The target is a DNA-binding protein from Cyanophyceae: MNEIFNFPYLDTRSLREVFGLGKFGEARLREKLPSPIYWIKPDRKVLWNFVLVRDYLINGSGPAHDRLVERYIATLPDHGE

The starting antibody Fv, with heavy (HC) and light (LC) chains each numbered sequentially: VH: EVQLVESGAEVKKPGSSVKVSCKASGGNFRNYIITWVRQAPGQGLEWVGGFHVFFNAPNYAQKFQGRVTITADESTSTAYMELTSLTSEDTAVYYCARLQDPFNLSFGPWGQGTLVTVSS VL: DIQLTQSPSSLSASVGDRVTITCQASQDVKFLLNWYQQKPGKAPNLLIYDADSLHTGVPSRFRGSGSGTDFTFTISSLQPEDIATYYCQQYGRNPRTFGQGTRLEIK

The two are predicted to dock like this:
């Protein structure tokens, strides 16, 4: 379990386990939280950004969460422009 | 505690190549964005390029495009910067750094720097 | 590439003085601008991140402000150990870039 918190990308099963989500709950998050910010699908497998999802679930959207998102976007490959 | 340790100083002839290593300890290397910054004697800081370990994706300053290759080896937690076609203008201290870790919202550290001297 | 222009390029001030350094970006970088301190022979040390946030362990006399293209760095009361070169650095767009630096000396 410590490995999950040391690796910020979670597969869907791990995401649901960590946050206590069912399949419906996970589907609702995927609908609300856009790719490639909150999740990516590099090999047909959805990988969730644990840090961003946790902050969203705890603090909701707003200025503090938006700054965290902007900071993350600035670190993505091919960001900008 | 995250630490970055660079390889030793190098003396190179013009036209040759140099490869500087940057070994990370502590933290989770897969989440790092390793960057390379150089500083010629008496000059300011110049960004060379970076590497997003998770995405296996390099990014280079336009000035170095075509001459620099930045890579990382997750099994050894080591990043590399290779610069080719060296001239005396490439004489500088080369730093590796983790300038931002978006997942931990933390910055740093910097390596100790690697002096590369290019002389005829 | 985004050019960062610092002003002044160098300055001298007395202990206890208020010191102000500016950084102007050629394009909008939002709040994604950092300030570094570098002492001779040492790697740069982060002071301020994201325009206005103090890095852990950095004294409160250091302050940053601004957004977009215009940023300001201030030392409220200059101390002898603040002799260094200061750099702004943006990461709002690739490639990341540094300002040319501001050398600060004590009178």
């Amino acid at each position: 379990m410590n490995e999950i918190f040391n690796f910020p990308y979670l597969d869907t099963r791990s995401l649901r386990e960590v946050f206590g989500l069912g399949k419906f709950g996970e589907a609702r998050l995927r609908e609300k939280l856009p790719s490639p910010i909150y999740w990516i699908k590099p090999d047909r497998k959805v990988l969730w950004n644990f840090v961003l999802v946790r902050d969203y679930l705890i603090n909701g959207s707003g200025p503090a969460h938006d700054r965290l998102v902007e900071r993350y976007i600035a670190t993505l490959p091919d960001h900008g422009e | 505690e995250v630490q970055l340790v660079e390889s030793g100083a190098e003396v190179k002839k013009p036209g040759s190549s140099v490869k500087v290593s940057c070994k990370a300890s502590g933290g989770n290397f897969r989440n790092y964005i390793i960057t390379w910054v150089r500083q010629a004697p008496g000059q300011g800081l110049e960004w060379v390029g970076g590497f997003h370990v998770f995405f296996n994706a390099p990014n280079y300053a336009q000035k170095f495009q075509g001459r620099v290759t930045i890579t990382a080896d997750e099994s050894t937690s080591t990043a590399y910067m290779e610069l080719t076609s060296l001239t005396s203008e490439d004489t500088a201290v080369y730093y590796c750094a983790r300038l931002q870790d978006p997942f931990n919202l933390s910055f740093g550290p910097w390596g100790q720097g690697t002096l590369v001297t290019v002389s005829s | 590439d985004i050019q960062l222009t610092q002003s002044p390029s160098s300055l001298s001030a007395s202990v206890g003085d208020r010191v102000t350094i500016t950084c102007q970006a050629s394009q909008d970088v939002k709040f994604l601008l950092n300030w570094y301190q570098q002492k001779p022979g040492k790697a740069p040390n982060l002071l301020i991140y994201d325009a206005d946030s103090l890095h852990t362990g950095v004294p409160s006399r250091f302050r940053g402000s601004g957004s977009g293209t215009d940023f300001t760095f201030t030392i409220s009361s200059l101390q002898p150990e603040d002799i260094a070169t200061y750099y702004c650095q943006q990461y709002g767009r690739n490639p990341r870039t540094f300002g040319q630096g501001t050398r600060l000396e004590i009178k």

Every structure and binding effect described here is a computed prediction rather than a measurement.

Trial 1. Could HC F55E and HC A57Y give the binder a tighter hold on the target?

Result: No, the predicted hold is far looser, so the starting design remains the parent. In CDR-H2, F55 rests against target I40, L76 and P77, and A57 against target P77. The variant cannot be placed reliably. Putting charge and extra bulk beside this hydrophobic patch is plausibly costly.

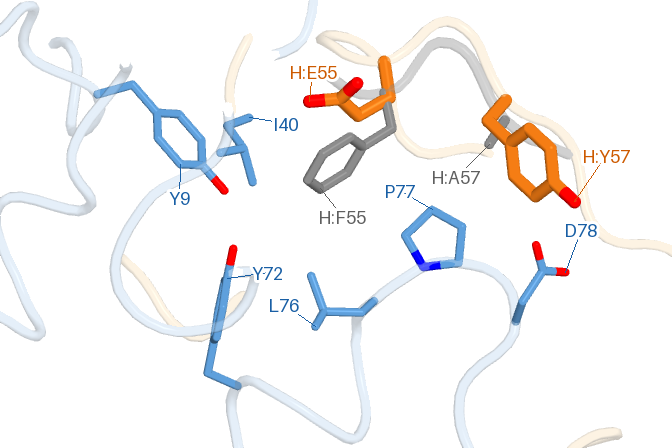
HC F55E and A57Y overlaid on the parent's pose near target I40, L76 and P77, with old side chains gray, new ones orange and target residues blue. In every panel, a dashed line is a polar contact in that particular model; a bond that most other predictions lack is treated as absent in the text.

Trial 2. I'm worried HC H52N, HC Q100D and LC F31W might wreck binding. Should I be?

Result: No, predicted binding is about the same, and the parent stays. HC N52 trades contact with target P77 for a hydrogen bond to the target T75 backbone, while the shorter HC D100 hardly reaches that threonine. LC W31 covers target R67 and E70 as phenylalanine does. Small gains and losses may cancel.

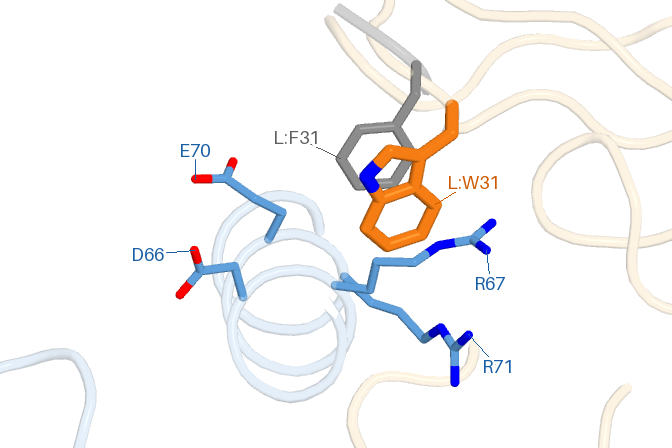
LC F31W beside target R67, E70 and R71.

Trial 3. How would you categorise LC K30R, L32V and D50Y: affinity-enhancing, affinity-reducing or affinity-neutral?

Result: Strongly affinity-reducing in the prediction, so the swaps are dropped. In the parent, LC K30 forms a salt bridge with target E70, and LC D50 with target R71, which LC L32 also touches. No dependable pose emerges for the variant. Removing the arginine's acidic partner is a likely contributor.

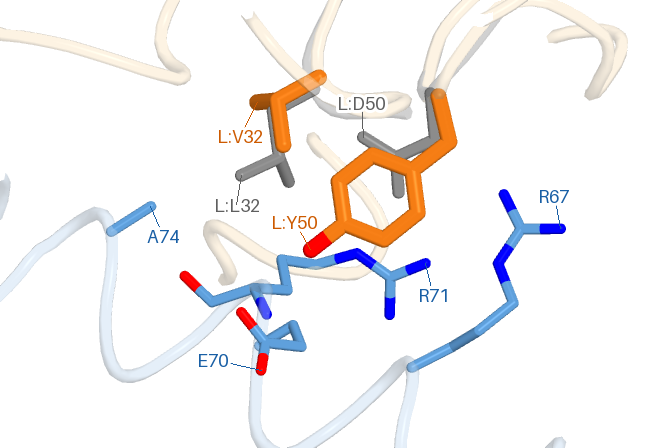
LC D50Y and L32V overlaid on the parent's pose near target R67, E70 and R71.

Trial 4. Could HC F103T and LC Y91L tighten the hold?

Result: No, the modelled hold is looser, and the parent stands. In CDR-H3, F103 nestles among target P8, Y9, V51 and Y72, whereas the small, polar threonine finds no lasting contact. In CDR-L3, leucine only grazes target A74 and lacks the tyrosine's backbone hydrogen bond to target H79. Either loss could matter.

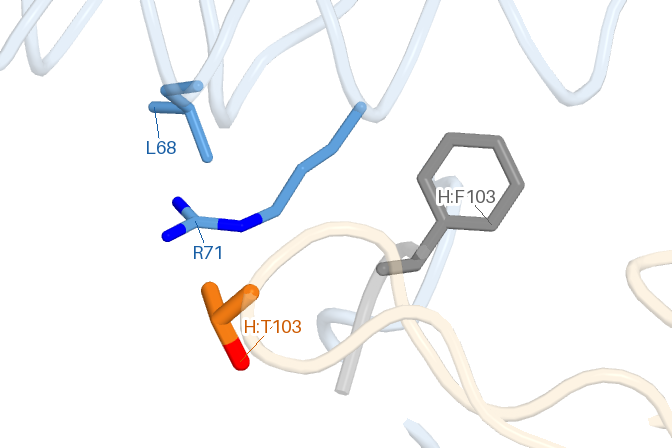
HC F103T near target L68 and R71, with the parent overlaid on the new pose.

Trial 5. Should I worry that HC R30H, HC P102E and LC F31R might wreck binding?

Result: Yes, binding is predicted to worsen greatly, and none is kept. In the parent, HC R30 meets target F7, HC P102 meets target Y72 and T75, and LC F31 meets target R67 and E70. The variant's placement is uncertain, but replacing nonpolar contacts with charges may be the trouble.

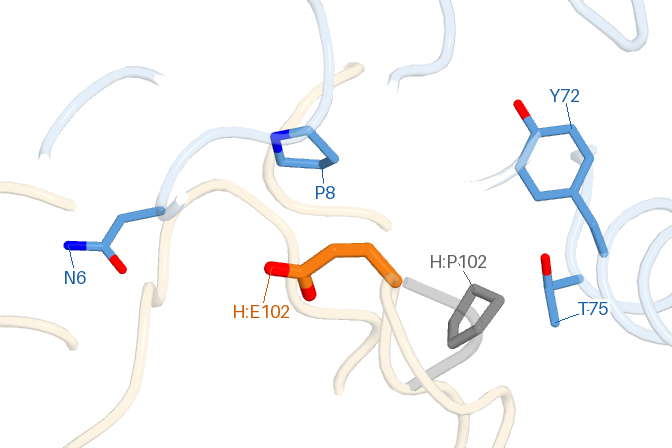
HC P102E overlaid on the parent's pose near target P8, Y72 and T75.

Trial 6. Are HC N59S, LC N94Y and LC R96K together affinity-enhancing, affinity-reducing or affinity-neutral?

Result: Affinity-enhancing, as computed, and this becomes the parent. In CDR-L3, Y94 hydrogen-bonds to the target L76 backbone, replacing the asparagine's contacts with target H79. LC K96 bonds to the backbone of target A74, a residue the arginine only brushes, and HC Q100 gains a bond there too. HC position 59 makes no stable contact either way, so the new backbone bonds seem the likelier explanation.

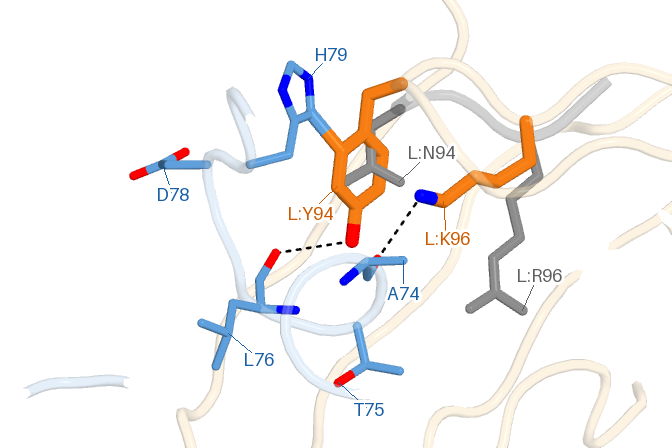
LC N94Y and R96K beside target A74, L76 and H79.

Trial 7. Could HC I33F, HC N104L and LC Y91F give a firmer grip?

Result: No, the predicted grip is far weaker, and the parent is retained. There, HC I33 touches target T75, HC N104 hydrogen-bonds to target R71, and LC Y91 lies against target A74. The variant has no trustworthy pose. Leucine's side chain cannot supply that hydrogen bond, and a ring at HC position 33 may crowd the interface.

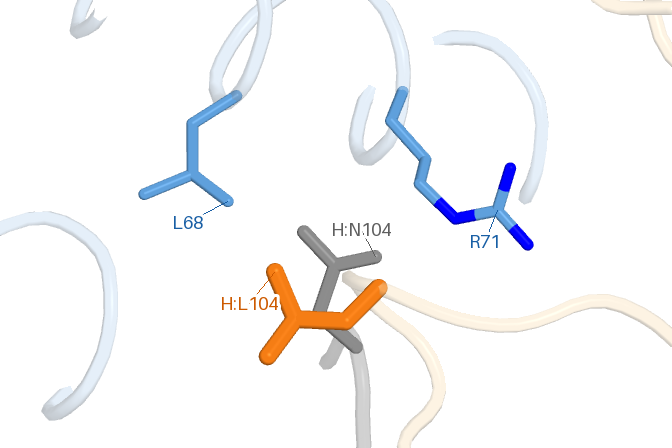
HC N104L beside target L68 and R71.

Trial 8. I'm worried about HC F54K, LC D52E and LC Y91L. Should I be?

Result: Yes, binding is expected to weaken, so the swaps are discarded. HC K54 keeps the phenylalanine's contact with target Y9 but loses target I40. LC E52 loses the salt bridge to target R67 despite retaining its charge, suggesting that side-chain length matters. LC L91 again scarcely reaches target A74.

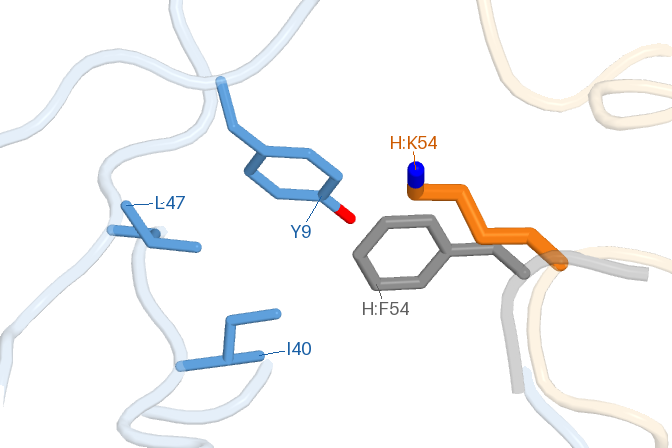
HC F54K beside target Y9, I40 and L47.

Trial 9. How would you categorise the effect of HC P102L and F103L on affinity?

Result: Predicted to be affinity-enhancing, and both swaps join the parent. HC L102 keeps contact with target T75 and adds target P8, while HC position 103 moves from target P8, Y9 and N49 to target N6. Both leucines make backbone hydrogen bonds to target Y72. Replacing proline frees a backbone NH and may let CDR-H3 settle differently, though neither swap is tested alone.

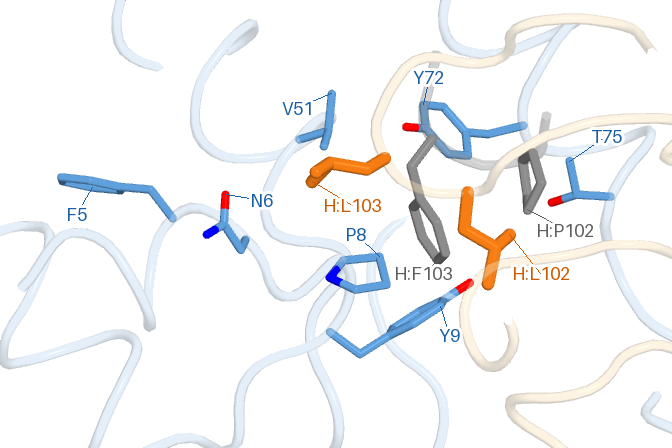
HC P102L and F103L among target N6, P8, Y72 and T75.

Trial 10. Could HC P58A and LC Y91L make the binder hold more tightly?

Result: No, the computed hold is far looser, and the parent is unchanged. LC Y91 now hydrogen-bonds to target R71 and presses on target A74; leucine loses the bond and most of that contact. The pose also shifts. Every trial with LC Y91L so far fares worse, which casts suspicion on it, though HC P58 could shape its loop without a steady target contact.

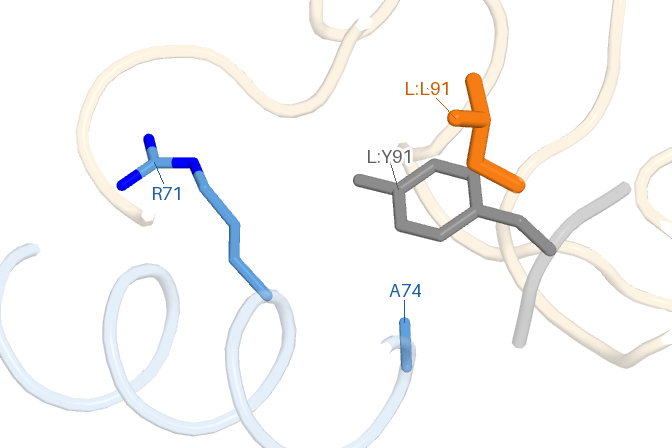
LC Y91L beside target R71 and A74.

Trial 11. Is there reason to fear that HC L102F, LC F31W and LC Y94F will harm binding?

Result: Yes, predicted binding is much worse, and the parent stays. HC F102 loses the leucine's backbone bond to target Y72 and its contact with target T75. Lacking a hydroxyl, LC F94 no longer bonds to the target L76 backbone. LC W31 loses touch with target R71, but that swap appears tolerated in trial 2, so the missing hydrogen bonds are likelier causes.

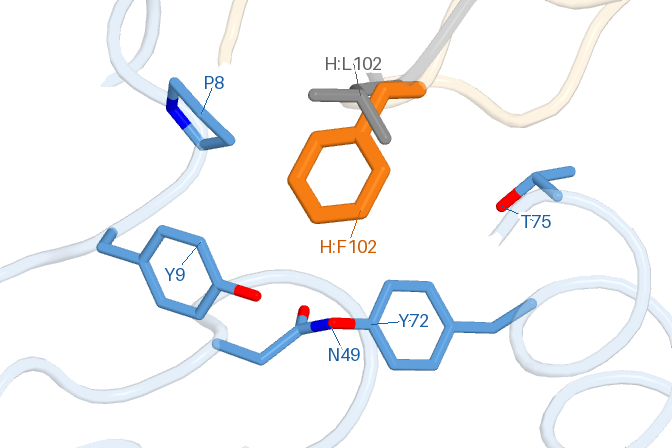
HC L102F near target P8, Y72 and T75.

Trial 12. Do HC I33L and H52V count as affinity-enhancing, affinity-reducing or affinity-neutral?

Result: Affinity-reducing, as modelled, so neither carries forward. HC L33 still touches target T75. HC V52 stays against target P77, but its nonpolar side chain cannot make the histidine's hydrogen bond to the target T75 backbone. That may explain the decline, along with bonds lost from HC L103 and LC Y91.

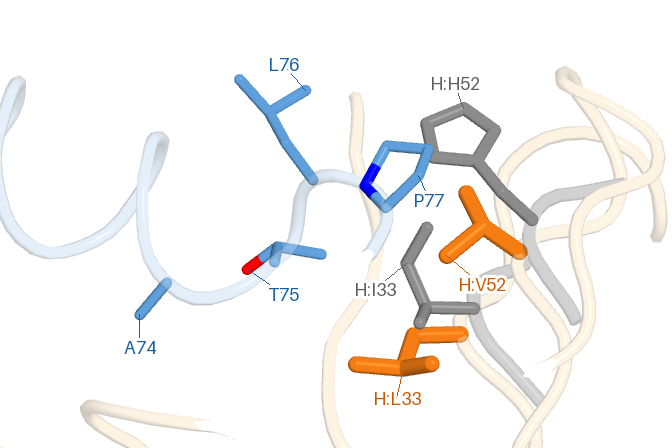
HC H52V and I33L beside target T75 and P77.

Trial 13. Could HC L103M and L105Y strengthen the hold?

Result: No, a looser hold is predicted, and the parent remains. HC M103 leaves target N6 for target F7, P8, F50 and V51, giving up its backbone bond to target Y72. HC Y105 adds target V51 and L68 to the leucine's contacts. HC H52, HC Q100 and LC Y91 lose hydrogen bonds, and the broader packing apparently does not compensate.

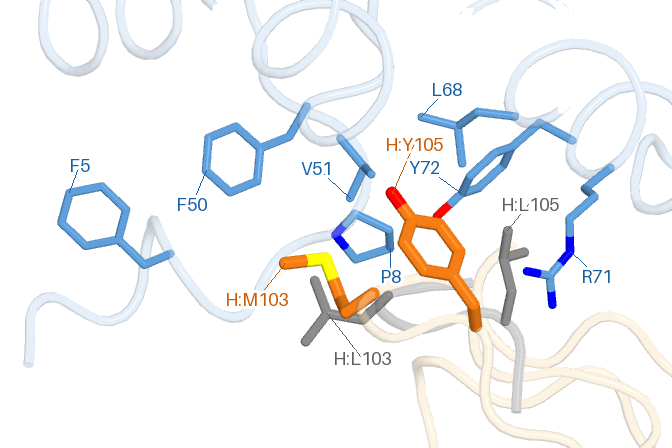
HC L103M and L105Y among target P8, F50, V51, L68 and Y72.

Trial 14. I'm concerned HC N31Y and P58N might spoil binding. Should I be?

Result: Yes, modelled binding worsens, and both are set aside. HC position 31 touches target P8 before and after, and HC position 58 still has no steady partner, so their own contacts do not explain the result. The effect may be indirect, since HC F54 loses target P8 and HC Q100 loses its bond to target R71 and contact with target T75.

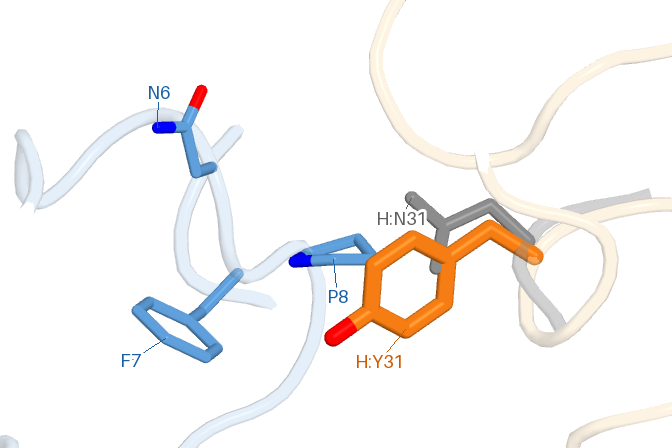
HC N31Y beside target N6, F7 and P8.

Trial 15. Which category fits HC L105Y with LC G92K: affinity-enhancing, affinity-reducing or affinity-neutral?

Result: Affinity-reducing, by prediction, so the parent is kept. HC Y105 reaches target V51 but loses the leucine's backbone bond to target R71. LC K92, like glycine, only skims target A74, while HC H52 and F55 lose contact with target P77. Both trials with HC L105Y fare worse, hinting that its bulk unsettles other contacts.

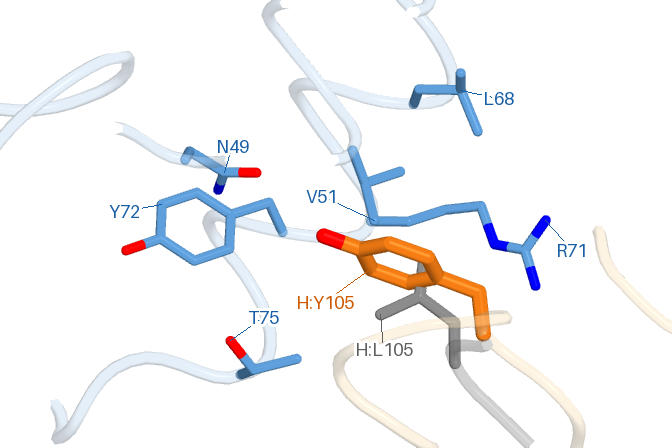
HC L105Y near target V51, R71 and Y72.

Which design is best overall?

The trial 9 design, carrying HC N59S, P102L and F103L with LC N94Y and R96K, is predicted to bind far better than the start, with moderate confidence in its modelled interface.

Its sequence: VH: EVQLVESGAEVKKPGSSVKVSCKASGGNFRNYIITWVRQAPGQGLEWVGGFHVFFNAPSYAQKFQGRVTITADESTSTAYMELTSLTSEDTAVYYCARLQDLLNLSFGPWGQGTLVTVSS VL: DIQLTQSPSSLSASVGDRVTITCQASQDVKFLLNWYQQKPGKAPNLLIYDADSLHTGVPSRFRGSGSGTDFTFTISSLQPEDIATYYCQQYGRYPKTFGQGTRLEIK

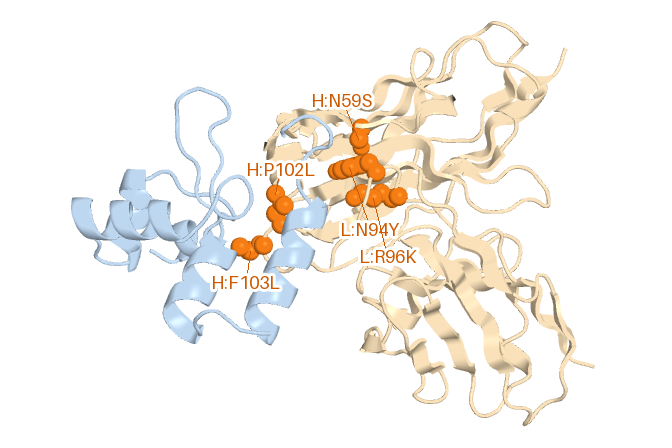
The final complex, with the target pale blue, the binder pale orange and side chains that differ from the start as orange spheres.

What does this target want from a binder?

The predictions favor hydrogen bonds to the target's A74 to L76 backbone, supplied by LC K96, LC Y94 and a polar residue at HC position 52. They favor leucines at HC 102, 103 and 105, with backbone bonds to target Y72 and R71. HC F54 and F55 provide hydrophobic cover for target P8, Y9, I40 and P77. Along the target's charged helix, LC D52, K30 and D50 pair with target R67, E70 and R71 respectively, supported by LC Y91 and an aromatic ring at LC position 31.

Because the swaps come in groups, advice on single positions is inferred. The predictions disfavor charges at HC 54, 55 and 102, aromatic bulk at HC 102 and 105, disrupting the salt bridges, and replacing LC Y91 or Y94. Extra packing appears unhelpful when it costs the surrounding network of hydrogen bonds.